Engineer: The target is the bacterial 3-hydroxyacyl-[acyl-carrier-protein] dehydratase FabZ.

Target sequence: MLDIKEIMKILPHRFPFLLVDRVLEITPDKIRAVKNVSMNEPFFQGHFPGHPVMPGVLIVEALAQCAGIHTISTSGEDAPENMLTLFMGVDGVKFRKQVVPGDQLEMVVTIIRKKGKIVKAKGEAFVDGQLACEGELTAMMTVPE

Starting minibinder sequence: SEFADGYRAEHRELMEQIVEGMKIYMEKNGLDMELFKLLKEKKLEAAAKIAEAQLELFEELAQ

Predicted starting complex, target first:
Amino acid sequence: MLDIKEIMKILPHRFPFLLVDRVLEITPDKIRAVKNVSMNEPFFQGHFPGHPVMPGVLIVEALAQCAGIHTISTSGEDAPENMLTLFMGVDGVKFRKQVVPGDQLEMVVTIIRKKGKIVKAKGEAFVDGQLACEGELTAMMTVPE
Amino acid sequence: SEFADGYRAEHRELMEQIVEGMKIYMEKNGLDMELFKLLKEKKLEAAAKIAEAQLELFEELAQ
């Protein structure tokens, strides 16, 4: 389990786009994490008056951040200390329910394959045990020079 | 429609803000800026796909 201070040591993202609040579990091929969705988040300004809905791009970005945490945490002793995982794309993305203030987004990212610098993973986001978003994520591992 | 066009623009704008934060981090840490250009292109392409997928849900709920 990782708290926000541990997550901040792994990911470079900061307010308002650090979108993973707590990691619950990391296994060799899977990460499970959560984000609390509150009315005070800046992306609800104007999105939309009287109808707050979490933008889908941020749901997928949160899943990608989970993939980054998993990749960096499981890279072993030989990984560079400052390794970074960059979200490069998504395929097969589908939304099944809206995510609104008051929801807890439970994110499950499962590694499909790693080859060279490229990581492919399945991302799934749940609210109250119901699938809200799914997609296949592509990320690239890299290091600062 | 105006709603759909606004939704697409909002998703693009949010992704641009995310990309700008990554640009700042990459510059400070000496990452390859040609890699940043590729990252930006790919993330904006992803934002467009995501916007279309979420609009599909809106259309389903409106029926």

Analyst: The structures and outcomes discussed here are computed from a structural model, so they are plausible but untested by experiment.

Engineer: The first mutant puts Ile18Val and Tyr25Gln in the binder's first helix. Ile18 rests against the target's Phe17 and Glu61, and Tyr25 against its Pro12 and Leu84. What happens?

Analyst: The pair is predicted to be harmless but no improvement, so the starting design stays. Val18 keeps both partners, which may explain the tolerance. Gln25 loses target Leu84, and nearby binder residues let go of target Pro144, at no evident cost.

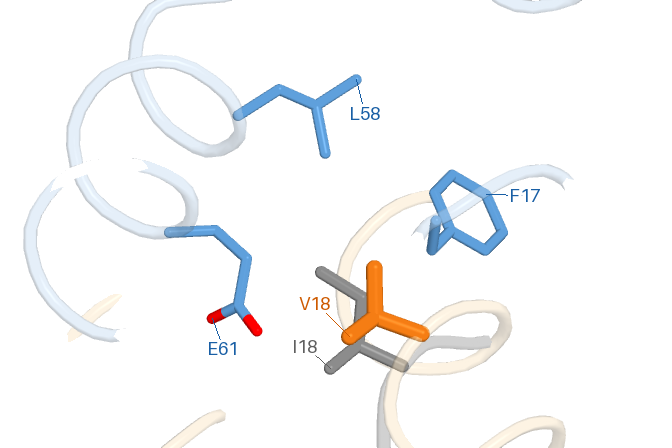
Ile18Val beside target Phe17, Leu58 and Glu61, with the old side chain gray, the new one orange and target residues blue. Only one of the repeated predictions is pictured each time, with dashes for its possible hydrogen bonds; the discussion ignores those that don't recur across predictions.

Engineer: What about Gln17Ile with Gln54Ile? Gln17 touches target Phe17. Gln54, in the second helix, hydrogen-bonds to the backbone of target Met54 and Gly56 and lies against Phe95.

Analyst: This is expected to hurt badly. Ile17 still meets Phe17 and Ile54 touches Gly56 and Phe95, but an isoleucine side chain cannot form hydrogen bonds. Leaving that backbone without a partner is a likely cause, though the two mutations aren't separated.

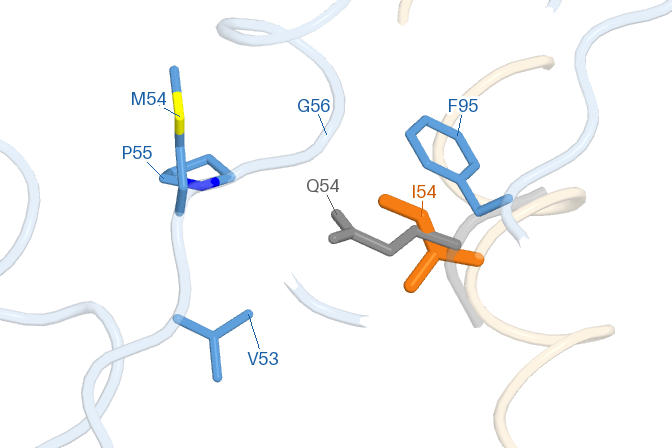
Gln54Ile with target Val53, Met54, Pro55, Gly56 and Phe95.

Engineer: Glu10, in the first helix, contacts target His47. How does Glu10Leu fare?

Analyst: It is favored by the calculation and becomes the best design so far. Leu10 keeps His47 and adds target Pro55. A nonpolar side chain probably suits these rings better than a charged one.

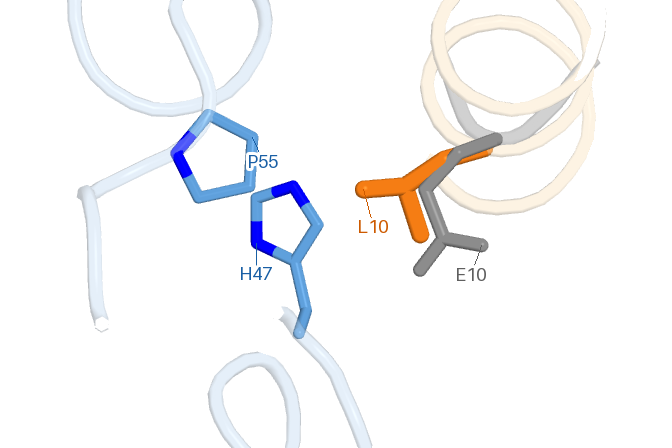
Glu10Leu next to target His47 and Pro55.

Engineer: Building on that, take Leu14Asn and Ala53Met. Leu14 sits among the target's Phe17, Phe43, Pro55, Val57 and Leu58, while Ala53 meets its Val93 and Phe95.

Analyst: The calculation strongly disfavors this mutant. Met53 keeps alanine's partners, but Asn14 retains only Leu58. I suspect the short, polar asparagine leaves a hydrophobic patch poorly covered, although this pair alone can't assign blame.

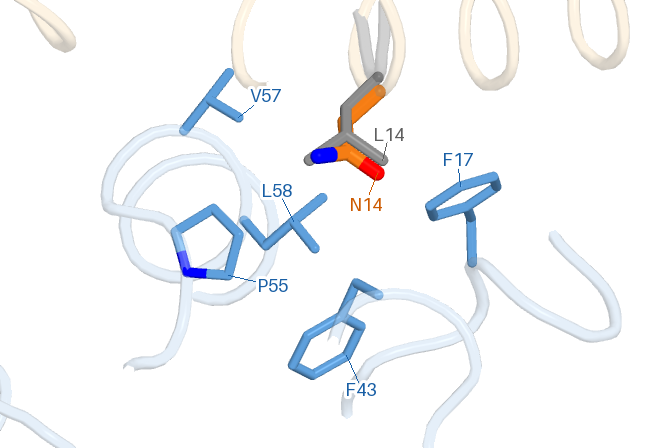
Leu14Asn among target Phe17, Phe43, Pro55, Val57 and Leu58.

Engineer: And Leu14Tyr alone, in that same patch?

Analyst: That is predicted to be harmful. Tyr14 gains a hydrogen bond to the backbone of target Phe43 but loses Phe17 and Leu58. The binder's His11 also loses its hydrogen bonds to target Gly56 and Val57, so the larger ring may disturb the local fit.

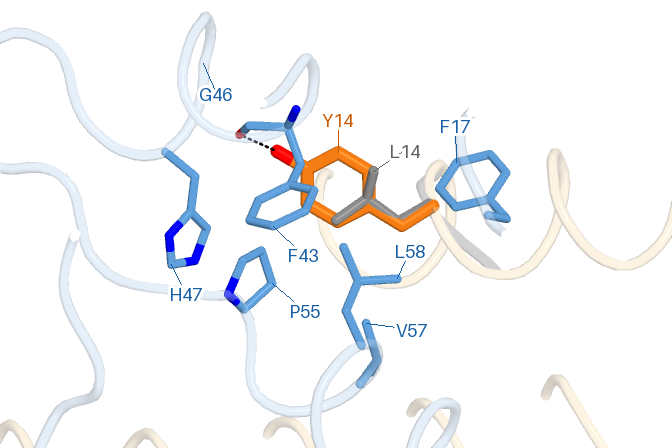
Leu14Tyr with target residues including Phe17, Phe43, Val57 and Leu58.

Engineer: Consider Glu34Asp and Lys43Ser in the second helix. Glu34 has no lasting contact, while Lys43 forms a salt bridge with target Glu61 and leans on Phe87.

Analyst: Together they are expected neither to help nor to hurt, and they aren't kept. Ser43 loses the salt bridge and only grazes Phe87, while binder Leu39 picks up target Met88. The charge pair seems to contribute little overall.

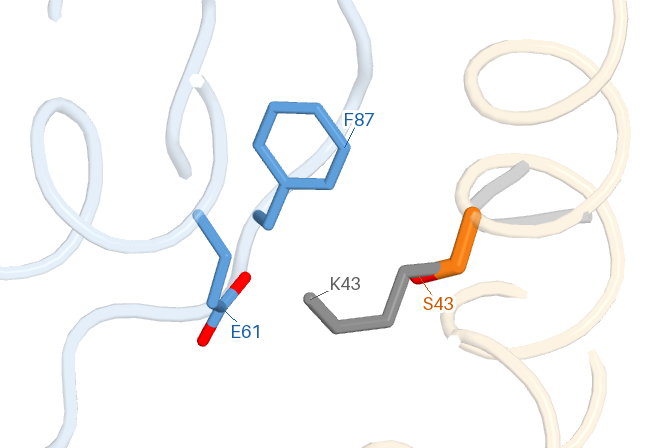
Lys43Ser near target Glu61 and Phe87.

Engineer: In the loop between the helices, Leu31 touches target Pro144. What does Leu31Val do?

Analyst: It is predicted to be harmless, with no gain, so leucine stays. Valine still reaches Pro144, and apparently a smaller hydrophobic group serves that contact equally well.

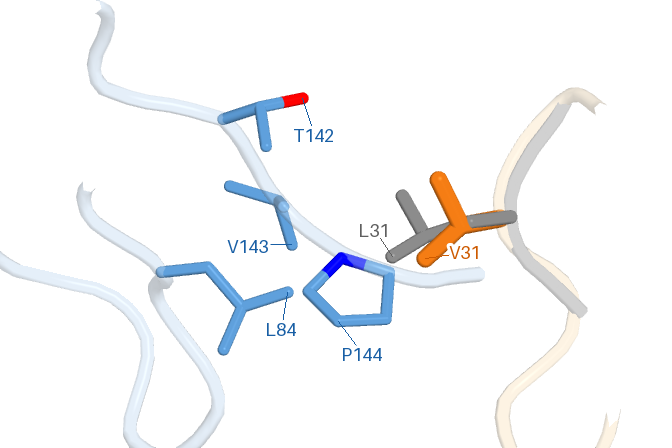
Leu31Val with target Leu84, Thr142, Val143 and Pro144.

Engineer: How about His11Asn with Gly30Lys? His11 lies against target Pro55 and Val57 and hydrogen-bonds to the backbone of Gly56 and Val57. Gly30, in the binder's loop, just brushes target Glu145.

Analyst: The calculation neither favors nor disfavors them, and neither carries forward. Asn11 keeps the contact and hydrogen bond with Val57, which may be enough. Lys30 makes no more than a glancing contact with Glu145, despite the opposite charges.

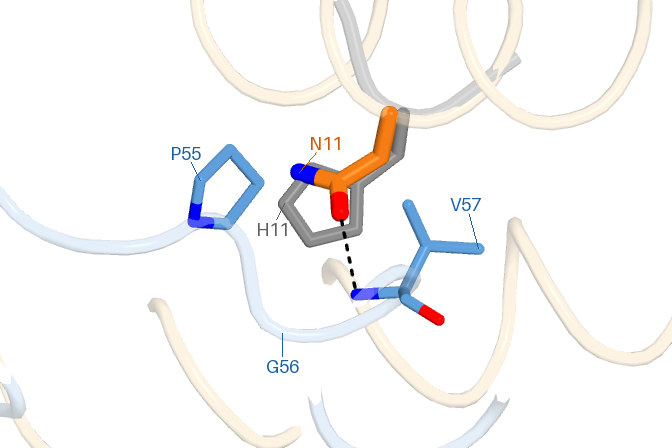
His11Asn beside target Pro55, Gly56 and Val57.

Engineer: Leu57, in the second helix, lies along target Phe95, Arg96, Lys97 and Gln98. What comes of Leu57Gln?

Analyst: It is expected to hurt. Gln57 holds on to Phe95 alone. Leucine probably covers the nonpolar parts of that stretch, which even charged residues have, better than an amide can.

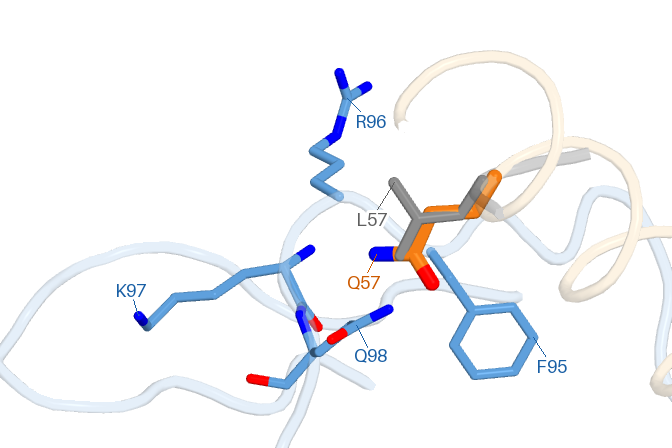
Leu57Gln alongside target Phe95, Arg96, Lys97 and Gln98.

Engineer: Near the binder's N-terminus, Phe3 meets target Phe48. What about Phe3Ala?

Analyst: It is predicted to be harmless, though it doesn't replace the best design so far. Ala3 has no stable contact with the target, which suggests this peripheral aromatic pairing is dispensable.

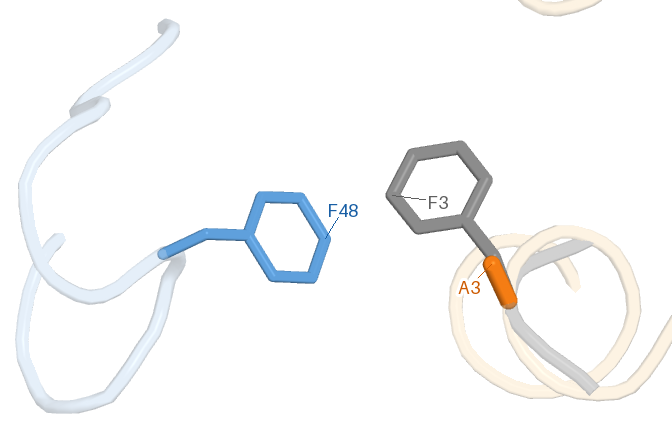
Phe3Ala next to target Phe48.

Engineer: Back at binder Gln54, with its hydrogen bonds to target Met54 and Gly56, what does Gln54Glu do?

Analyst: It is expected to make little difference, and glutamine stays. Glu54 keeps the Gly56 bond and the contact with target Phe95 but loses the Met54 bond, and binder His11 loses its own bond to Gly56. Unlike isoleucine, glutamate preserves glutamine's shape and some hydrogen bonding, which may suffice.

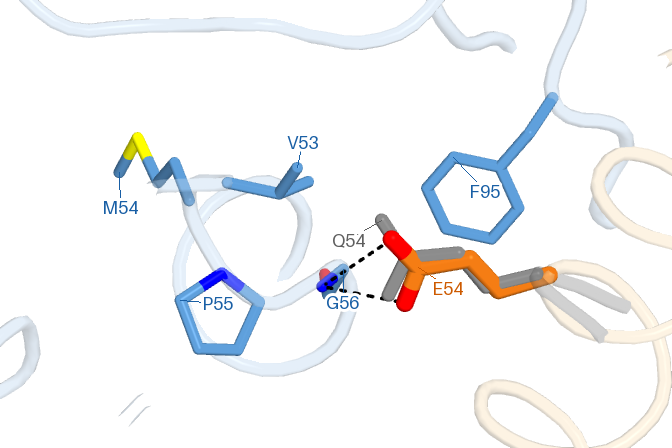
Gln54Glu with target Val53, Met54, Pro55, Gly56 and Phe95.

Engineer: Now His11Tyr with Leu39Ile. His11 bonds to the backbone of target Gly56 and Val57, and binder Leu39 touches target Leu86.

Analyst: This mutant is predicted to be very harmful. Ile39 keeps Leu86, while Tyr11 bonds to Gly56 but no longer to Val57. Nearby, binder Met15, Ile50 and Gln54 each lose an interaction with the same target segment. Crowding by tyrosine is a reasonable inference, but Leu39Ile may contribute.

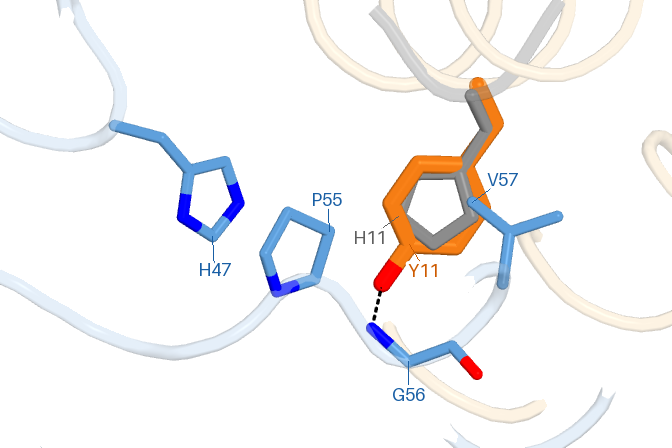
His11Tyr among target His47, Pro55, Gly56 and Val57.

Engineer: What does Leu31Phe do in the loop, where leucine touches target Pro144?

Analyst: It is expected to help, and joins Glu10Leu in the best design so far. Phe31 spreads over target Leu84, Thr142, Val143 and Pro144, and binder Met22 and Met26 now reach target Leu86. The broad ring seems to fill space that leucine and valine leave open.

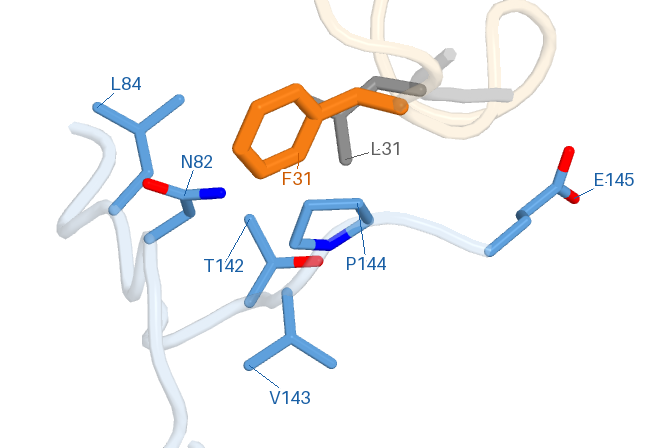
Leu31Phe with target residues including Leu84, Thr142, Val143 and Pro144.

Engineer: On that design, combine Tyr7Leu with Lys43Ser. Tyr7, in the first helix, contacts target His47 and Phe48, and Lys43 still meets target Glu61 and Phe87.

Analyst: The calculation favors the pair, so both enter the best design so far. Leu7 touches only Phe48, and Ser43 gives up the salt bridge. Elsewhere some contacts go, but binder Met26 gains target Leu84, Leu39 gains target Phe87, and Gln54 hydrogen-bonds to target Gln98. Lys43Ser changes little in its earlier pairing, which hints at Tyr7Leu, but neither is isolated and their own contacts don't explain the gain.

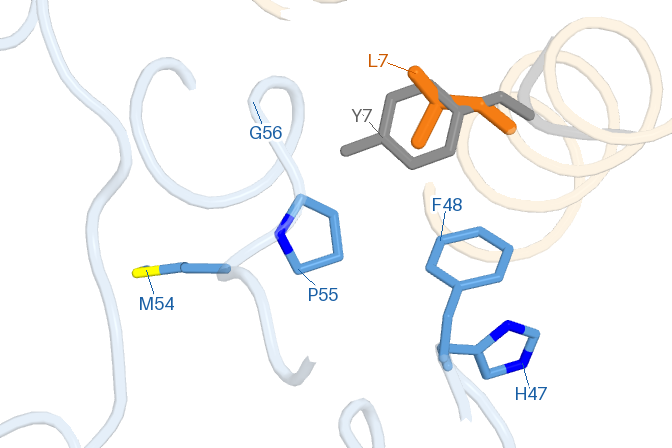
Tyr7Leu near target His47, Phe48, Met54, Pro55 and Gly56.

Engineer: How do Lys42His and Glu56Asp fare in the second helix? Lys42 rests on target Met88, and Glu56 skims target Lys94.

Analyst: They are predicted to be harmless without helping, and aren't adopted. His42 adds a hydrogen bond to the Met88 backbone, but binder Leu38 loses that residue, and Asp56 has no persistent contact. The gains and losses may cancel.

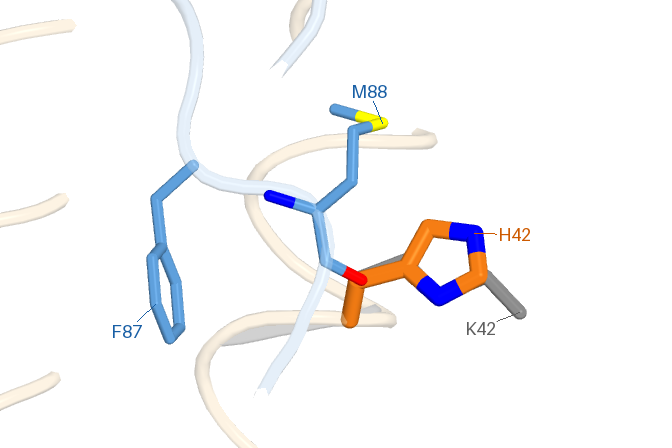
Lys42His beside target Phe87 and Met88.

Engineer: What about Ala53Met by itself, where alanine meets target Val93 and Phe95?

Analyst: The calculation has no preference, so alanine stays. Met53 touches the same residues, so its extra length seems to add nothing. This points to Leu14Asn as the problem in their shared mutant, although the surrounding design now differs.

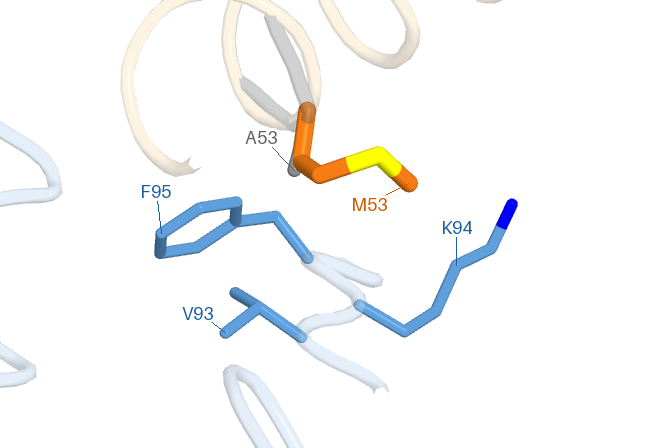
Ala53Met with target Val93, Lys94 and Phe95.

Engineer: Binder Phe31 now contacts target Asn82, Leu84, Thr142, Val143 and Pro144. And Phe31Tyr?

Analyst: Neither help nor harm is expected, and phenylalanine remains. Tyr31 hydrogen-bonds to the Asn82 backbone and keeps the other contacts. The ring they share is probably what matters.

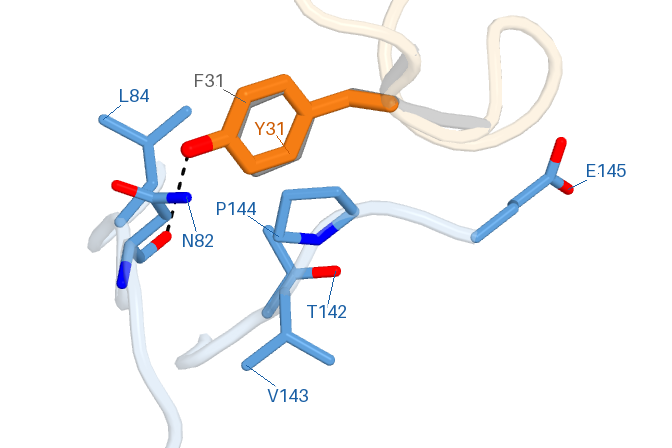
Phe31Tyr with target residues including Asn82, Leu84, Thr142 and Pro144.

Engineer: Take Ala53Phe with Phe58Asn. Ala53 faces target Val93 and Phe95, and binder Phe58 lies against target Val53 and Gln98.

Analyst: That combination is disfavored by the calculation. Phe53 finds no new partners, while Asn58 hydrogen-bonds to Gln98 but loses target Val53, and binder Gln54 loses its bond to Gln98. Either lost hydrophobic cover or the bulk of Phe53 could be responsible.

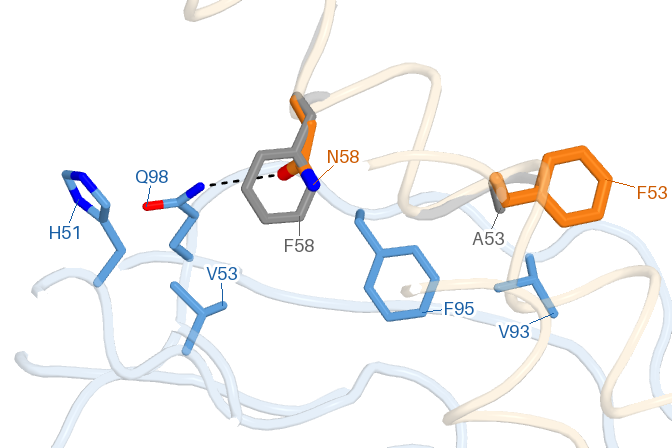
Ala53Phe and Phe58Asn with target His51, Val53, Val93, Phe95 and Gln98.

Engineer: Which design is best overall?

Analyst: The one carrying Tyr7Leu, Glu10Leu, Leu31Phe and Lys43Ser. The calculation strongly favors it over the start, and its interface is predicted with confidence.

Its sequence is: SEFADGLRALHRELMEQIVEGMKIYMEKNGFDMELFKLLKEKSLEAAAKIAEAQLELFEELAQ

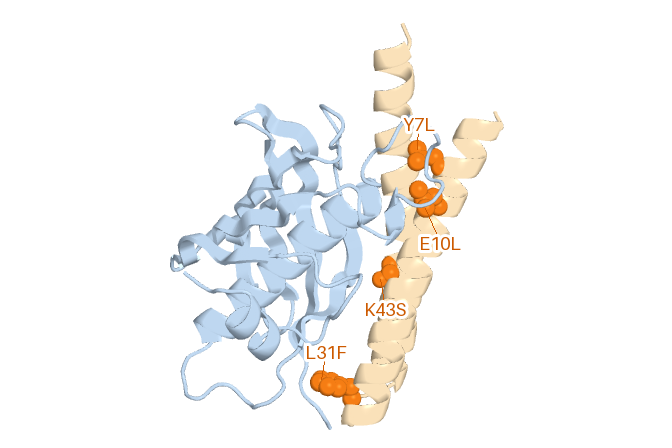
The whole final complex, with the target pale blue, the binder pale orange and side chains that differ from the start as orange spheres.

Engineer: So what does FabZ want from a binder?

Analyst: The predictions favor well-fitted hydrophobic side chains around a small polar center. On the binder, that means leucine at 10 against target His47 and Pro55, leucine at 14 in the patch around target Phe17 and Val57, and leucine at 57 along target Phe95 to Gln98. At loop position 31 they favor an aromatic ring over target Leu84 and Thr142 to Pro144. Leu7 and Ser43 are favored as a pair.

In the center, binder positions 11 and 54 appear to need modestly sized side chains that hydrogen-bond to the target backbone between Met54 and Val57: histidine or asparagine at 11, glutamine or glutamate at 54. The binder's Phe3 ring and Lys43 salt bridge look optional, and extra hydrogen bonds from 31 or 42 bring no predicted gain.

The predictions argue against tyrosine at 14, glutamine at 57 and very probably asparagine at 14. Tyrosine at 11, isoleucine at 54, and Phe53 with Asn58 also look best avoided, though that evidence comes only from paired mutations.